Side-chain swaps in a minibinder against a bacterial 8-oxo-dGTP diphosphatase

The target, a bacterial 8-oxo-dGTP diphosphatase, has the sequence MKKKIDVVAAIIKKDDKYFCARRPLGKSAGGKWEFPGGKVDPGETREQALVREIEEEFESKIKVNDYIITTRQELEDRVLELHSYTCELISGDLVLKEHMDSKWLTRDELKSLDWATLDIEVIEKIVENNI

The starting design, a minibinder of 63 residues, has the sequence SSDPYESEEYQPEDDEELAIPIRALAEGKLTEYERALSQRNLVELQAKIARHRARVAASGGAQ

A model of the two together, with the target as the first chain:
Amino acid sequence: MKKKIDVVAAIIKKDDKYFCARRPLGKSAGGKWEFPGGKVDPGETREQALVREIEEEFESKIKVNDYIITTRQELEDRVLELHSYTCELISGDLVLKEHMDSKWLTRDELKSLDWATLDIEVIEKIVENNI
Amino acid sequence: SSDPYESEEYQPEDDEELAIPIRALAEGKLTEYERALSQRNLVELQAKIARHRARVAASGGAQ
Repeated sequence: MKKKIDVVAAIIKKDDKYFCARRPLGKSAGGKWEFPGGKVDPGETREQALVREIEEEFESKIKVNDYIITTRQELEDRVLELHSYTCELISGDLVLKEHMDSKWLTRDELKSLDWATLDIEVIEKIVENNI
Repeated sequence: SSDPYESEEYQPEDDEELAIPIRALAEGKLTEYERALSQRNLVELQAKIARHRARVAASGGAQ
């Protein structure tokens, strides 16, 4: 039975736009776009993991709002389960520490990016449900 | 932060992923930040591949 990895993603919304981040070159799926986040550490809640990851990756503080969807990707040695939440930017300028690039896009612009596999269904959910 | 797409174990895709940062660094169009980040990741990826190849060689595998 493959190891299950809990992952969280922050759908940071501001002024009807969504914060999108580009994965760094030299890492898996390098150069593809994602909603930022990461693995849930032992002893953390999903909210705690989201707040920690955005602090580390962007030197910024978020408020975690509503659950959107859990998406899944089966890999050779593990199953990724991505739990996505809407979030609000509270403070900070989303300074890039680990990502190659970032964009604020409207809902209608989201499908223009080359998204990582786990994020594709998240985009579809956002567009279909006007999230 | 922790990257769920990364594996501790070598994957065949790791060799394919080398070309992307190598090409970008050679083209000279990256900002200072992008260059430093890409170079660091390239070194780490190369080290991962090297460890795998050494392990295969030590076990007598033909590759």

The binder's N-terminal loop lies in a pocket where the target mixes charged residues (Arg23, Glu34, Lys39, Glu53, Glu57) with nonpolar ones (Val7, Leu80). Its helices meet the target around Pro24 to Gly30 and Leu96 to Met100. All structures and binding effects here are computed predictions, not measurements. Each trial alters the best design so far, called the template, and is compared with it.

The first trial combines Ser1Arg, Glu17Arg and Glu34Pro. Binder Ser1 hydrogen-bonds to target Glu57 and Glu98, Glu17 grazes the target's Lys27 loop, and binder Glu34 rests on target Met100. The result is predicted to bind far more loosely. No reliable pose emerges to explain this, although proline may disrupt the second helix.

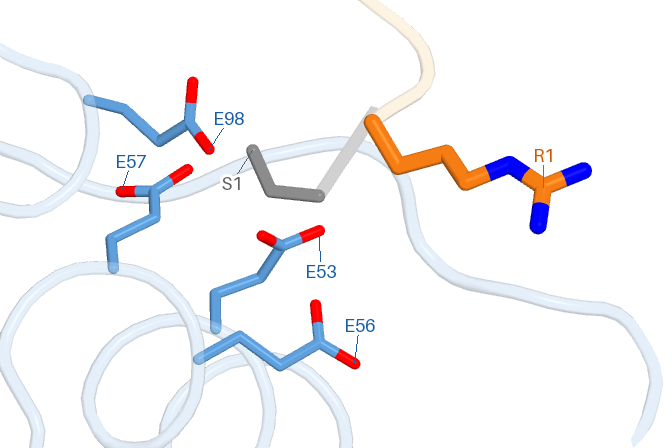
Ser1Arg is shown near target Glu57 and Glu98, with the old side chain gray, the new one orange and target residues blue. Each close-up shows one of several predicted models, with close polar atoms joined by dashes; only those that persist from model to model count as bonds in the text.

Ser38Thr changes a second-helix serine that brushes target Leu25 and Met100. In the model it leaves the design better at binding, and it enters the template. Threonine packs against Leu25, probably through its added methyl group.

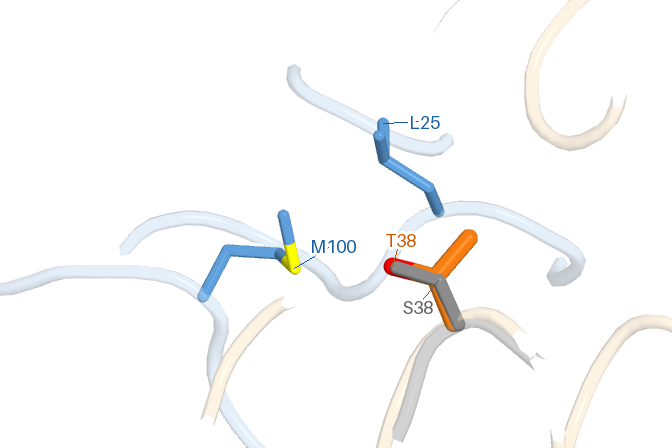
Ser38Thr is shown with target Leu25 and Met100.

Asp3Tyr replaces a loop residue salt-bridged to target Arg23. Were the binder to adopt it, the expected result would be weaker binding. Tyrosine lies against target Arg23 and Glu34, while binder Ser1 loses its hold on target Glu56 and Glu57. Ring packing seems a poor substitute for the charge pair.

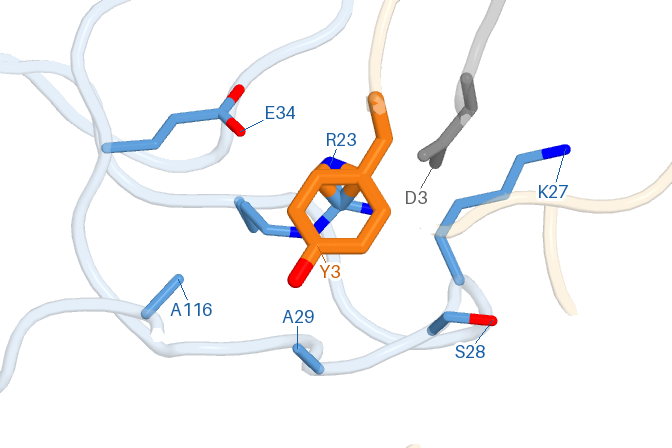
Asp3Tyr is shown with target Arg23 and Glu34.

Ser2Pro, Ile22Glu and Glu34Gln come together. Binder Ser2 hydrogen-bonds to target Lys39 and Glu53, Ile22 has no stable partner, and binder Glu34 touches target Met100. The set appears neutral for predicted binding and is not kept. Proline forfeits the serine's hydrogen bonds, perhaps offset by new ones such as that from Gln34 to the Met100 backbone.

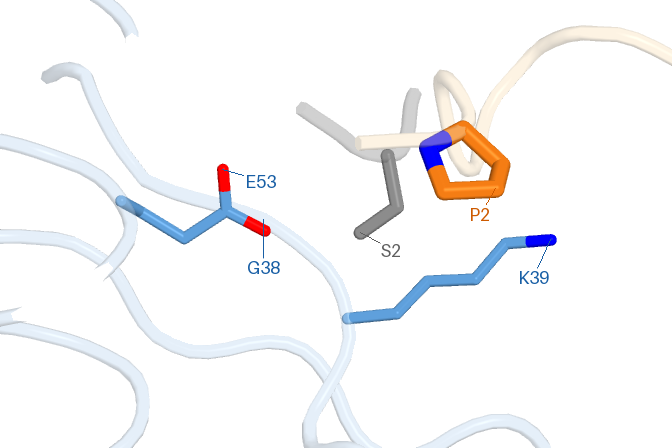
Ser2Pro is shown with target Lys39 and Glu53.

Ser1Phe, Glu17Thr and Leu30Phe replace the serine bonded to target Glu56, Glu57 and Glu98, and residues that skim the target's Lys27 loop and Met100, respectively. The resulting binder is computed to be looser than the template. Thr17 gains packing with target Gly26, and Phe30 with target Leu25 and Met100, but Phe1 finds no lasting contact and binder Thr38 leaves Leu25. These losses may outweigh the new packing.

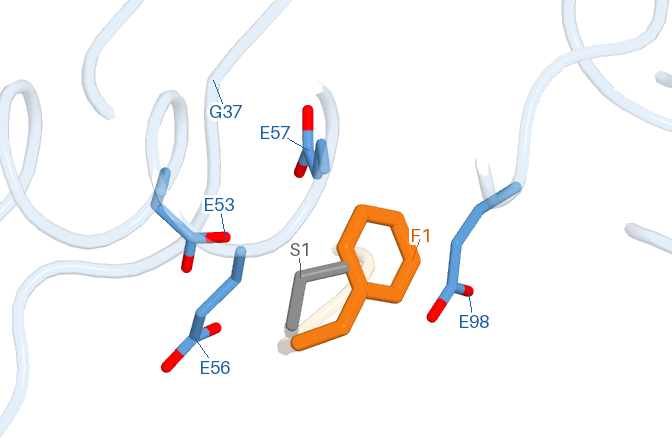
Ser1Phe is shown with target Glu56, Glu57 and Glu98.

Asp3Asn, Pro21Ala and Leu37Phe alter the partner of target Arg23, a first-helix proline on target Gly26, and a second-helix leucine against target Pro24 and Glu98 to Met100. In the model they leave the design far worse at binding. Phe37 keeps the leucine's partners, Ala21 loses steady contact, and neutral Asn3 gives up the salt bridge, a plausible cause that is not isolated here.

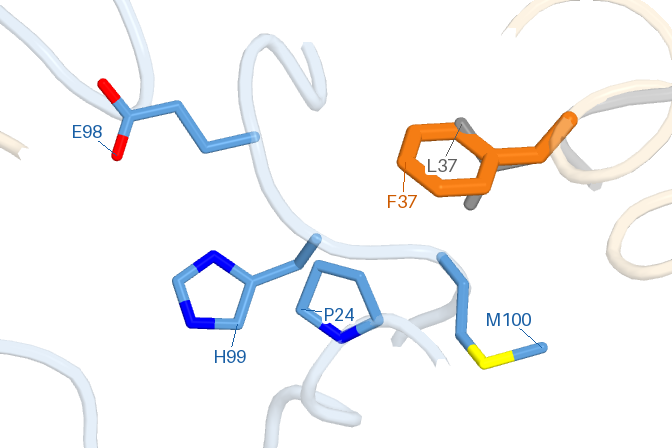
Leu37Phe is shown with target Pro24, His99 and Met100, the old binder overlaid on the new pose.

Pro21Ala next removes the proline on target Gly26 without other changes. Adopting it is predicted to improve binding, and it joins the template. Alanine itself hardly reaches the target, but binder Glu17 gains contacts with target Lys27 and Ala29, and the binder's Glu6 backbone bonds to target Arg78. Removing the ring may let these residues settle, and the preceding loss probably involved the accompanying swaps.

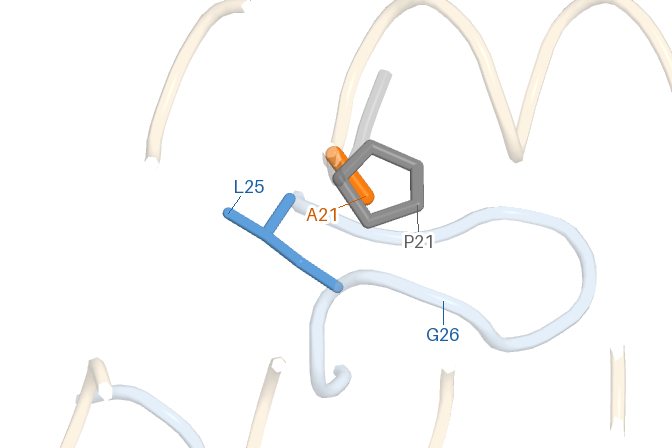
Pro21Ala is shown with target Leu25 and Gly26.

Ser2Gly, Ala21Leu and Arg35Tyr change the serine bonded to target Lys39 and Glu53, the alanine near target Leu25 and Gly26, and an arginine without a steady partner. Together they appear to disfavor modelled binding strongly. Gly2 bonds through its backbone and Leu21 packs against Leu25 and Gly26, but binder Glu17 loses its packing with target Lys27 and Ser28. A more flexible loop or crowding by leucine could be responsible.

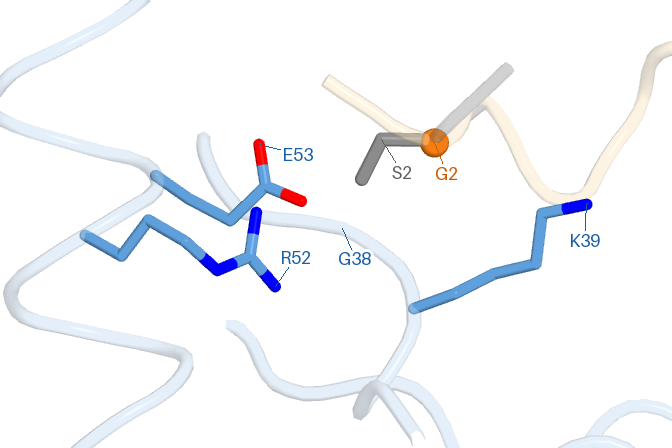
Ser2Gly is shown with target Lys39 and Glu53.

Pro4Asp replaces a loop proline nestled against target Val7, Lys39 and Leu80. The result is a looser predicted binder. Aspartate pairs with target Arg23, but binder Asp3 loses that salt bridge and binder Ser2 loses hydrogen bonds. The new acid also sits near target Glu34, which probably repels it.

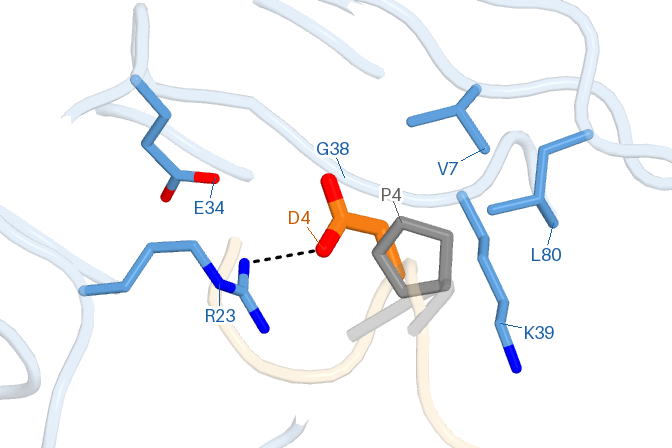
Pro4Asp is shown with target Val7, Arg23 and Glu34.

Glu17Asp shortens a first-helix residue that lies on target Lys27 and Ser28 and bonds to the target's Ala29 backbone. In the model the design binds no better or worse, and the template stands. Aspartate retains only the Ser28 contact, suggesting that the others contribute little.

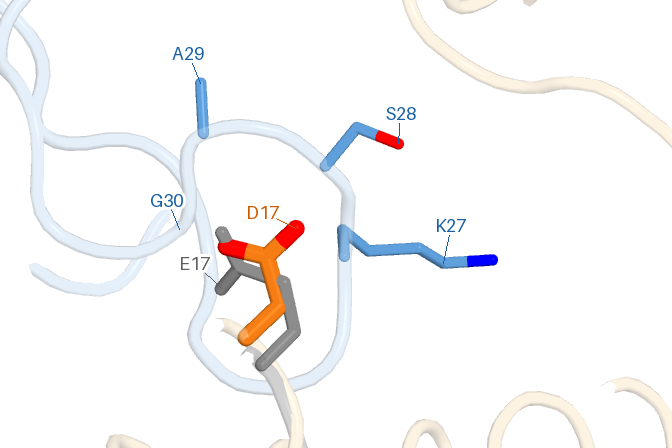
Glu17Asp is shown with target Lys27, Ser28 and Ala29.

Asp14Asn, Glu34Asp and Asn41Gln change a residue without stable contact, one resting on target Met100, and a second-helix asparagine bonded to the target's Leu25 backbone. Were the binder to take these on, predicted binding would fall sharply. Gln41 still packs against the loop but lacks that bond, and binder Glu17 and Glu44 lose contacts with target Lys27. The longer amide may fit poorly, though the other swaps could contribute.

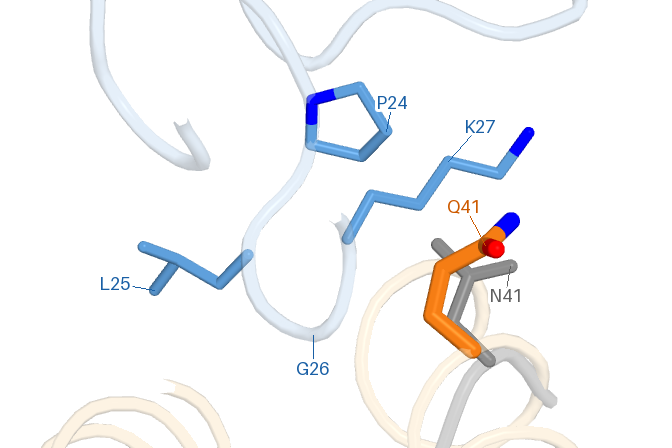
Asn41Gln is shown with target Pro24 through Lys27.

Leu45Glu replaces a second-helix leucine lying against target Gly26. On its own, it appears to disfavor predicted binding greatly. Glutamate forms a salt bridge with target Lys27, while binder Glu6 loses its backbone bond to target Arg78. The new charge pair probably cannot repay the loss of nonpolar cover over Gly26.

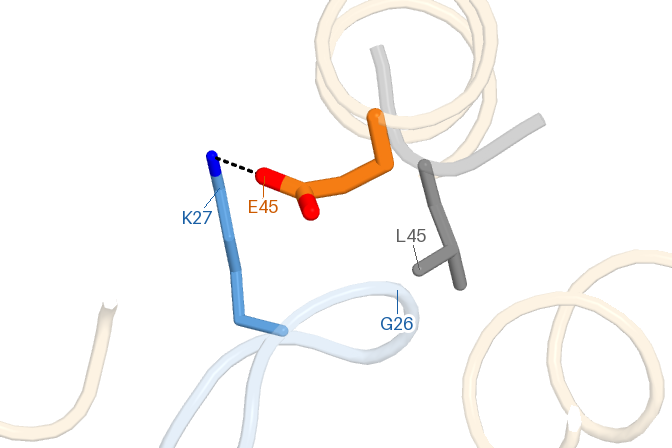
Leu45Glu is shown with target Gly26 and Lys27.

Gln11Arg alters a loop residue in glancing contact with target Glu76 and Asp77. The result is predicted to bind about as tightly as the template and is not kept. Arginine approaches the like charge of target Arg78, a repulsion that water may screen.

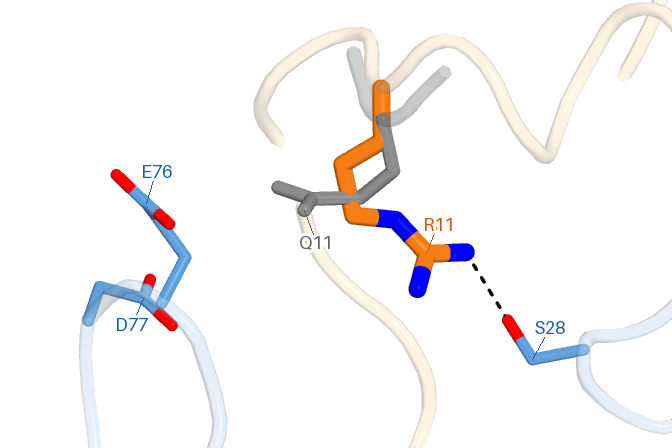
Gln11Arg is shown with target Glu76 and Asp77.

Pro4Arg, Glu6Asp and Glu34Gln replace the proline on target Val7, Lys39 and Leu80, a loop glutamate touching target Lys27 and Ser28, and the glutamate on target Met100. In the model they leave the design better at binding, and all enter the template. Although close to target Arg23, Arg4 forms salt bridges with target Glu34 and Asp119, bonds to the target's Phe35 backbone and packs against its Val7 and Leu82. Asp6 pairs with Lys27, which binder Glu44 releases, and Gln34 bonds to the Met100 backbone. Matching the pocket's acids is an attractive explanation, consistent with the loss for Pro4Asp, but no single swap can be credited.

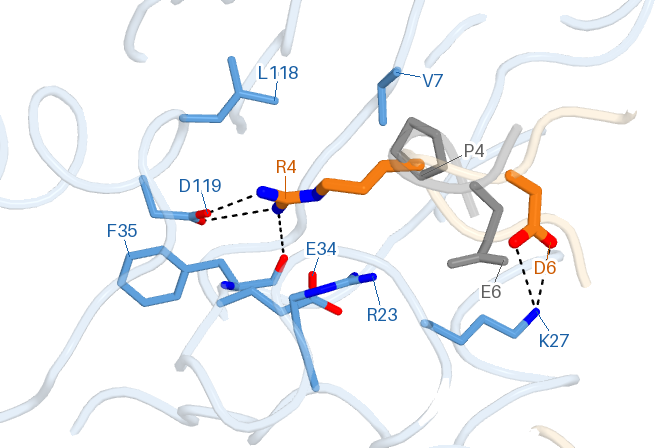
Pro4Arg and Glu6Asp are shown with target Arg23, Lys27, Glu34 and Asp119.

Glu9Gln neutralizes a loop residue that just reaches target Asp77. Adopting it would leave predicted binding essentially unchanged, so the template stands. The contact remains marginal, perhaps too slight for charge to matter.

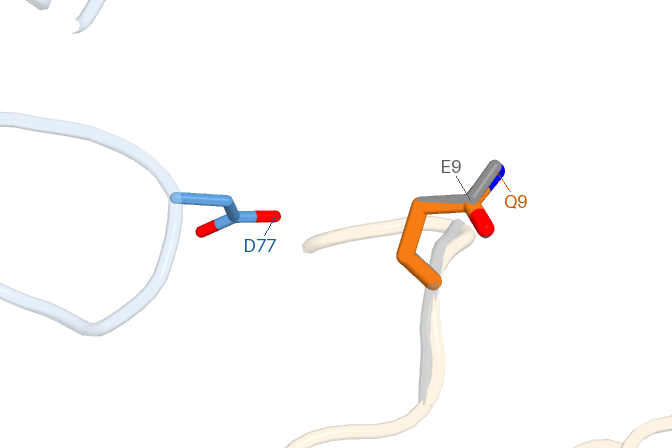
Glu9Gln is shown with target Asp77.

Glu17Ala trims the side chain contacting target Lys27, Ser28 and Ala29. Taken alone, it appears neutral for computed binding and is not kept. Alanine only skims the loop, again suggesting that the glutamate's contacts are dispensable.

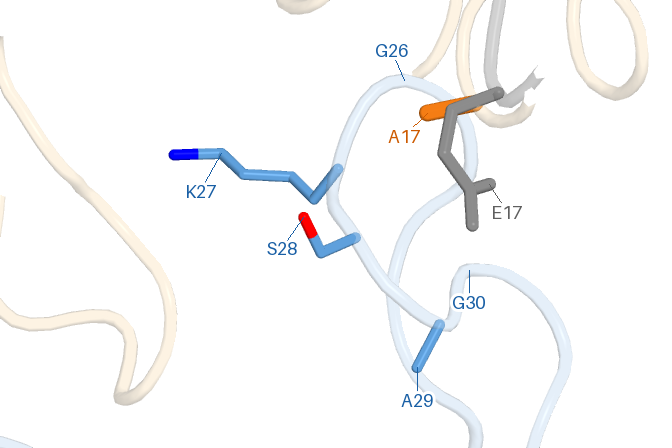
Glu17Ala is shown with target Gly26 through Gly30.

Tyr33Phe removes the hydroxyl from a second-helix residue that lies against target Leu96, Lys97 and His99 and bonds to the target backbone at Glu98 and His99. The result is predicted to bind about as tightly as the template, which is retained. The hydrogen bonds vanish while the ring stays on Leu96 and Lys97, so packing may matter more here.

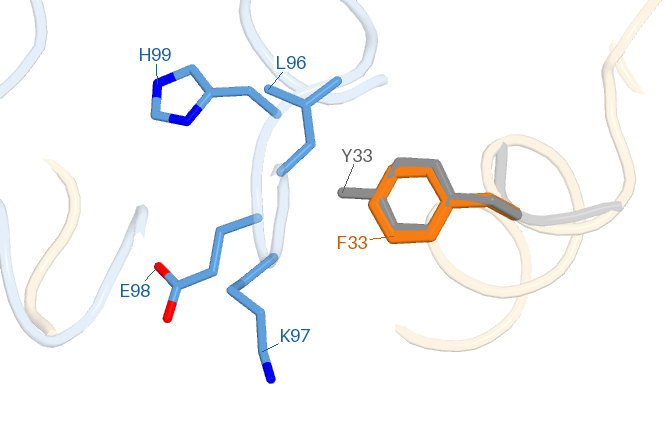
Tyr33Phe is shown with target Leu96 through His99.

The best design carries Pro4Arg, Glu6Asp, Pro21Ala, Glu34Gln and Ser38Thr, and is predicted to bind far better than the start, with a confidently modelled interface. Its sequence is SSDRYDSEEYQPEDDEELAIAIRALAEGKLTEYQRALTQRNLVELQAKIARHRARVAASGGAQ

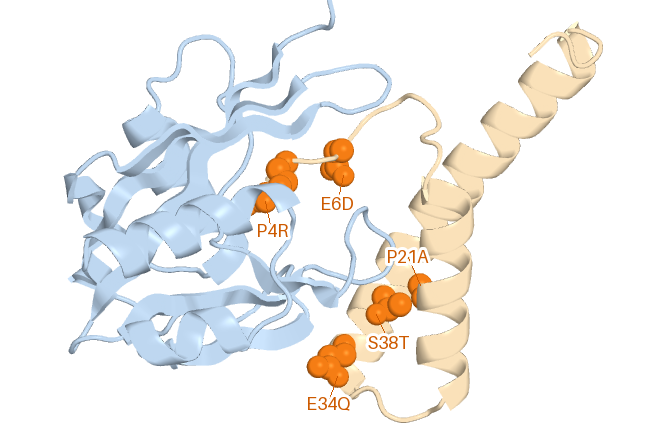
The final complex is shown with the target pale blue, the binder pale orange and side chains that differ from the start as orange spheres.

The predictions favor a binder whose N-terminal loop matches the pocket's polar groups: serines at positions 1 and 2 for the target's glutamates, an acid at 3 for target Arg23 and, as tested together, arginine at 4 for target Glu34 and Asp119 with aspartate at 6 for target Lys27. On the helices they favor alanine at 21, threonine at 38 and nonpolar leucine at 45 around target Leu25 and Gly26, with binder Asn41 bonding to that loop's backbone. An aromatic ring at 33, with binder Gln34 and Leu37, covers target Leu96 to Met100. Binder positions 9, 11 and 17 tolerate the single swaps tried.

The predictions disfavor tyrosine at 3 and acids at 4 or 45, and, less certainly because they came with other swaps, bulky residues at 1 or 21 and a longer amide at 41. A new salt bridge does not by itself improve predicted binding, and must be weighed against nearby like charges and the contacts it displaces.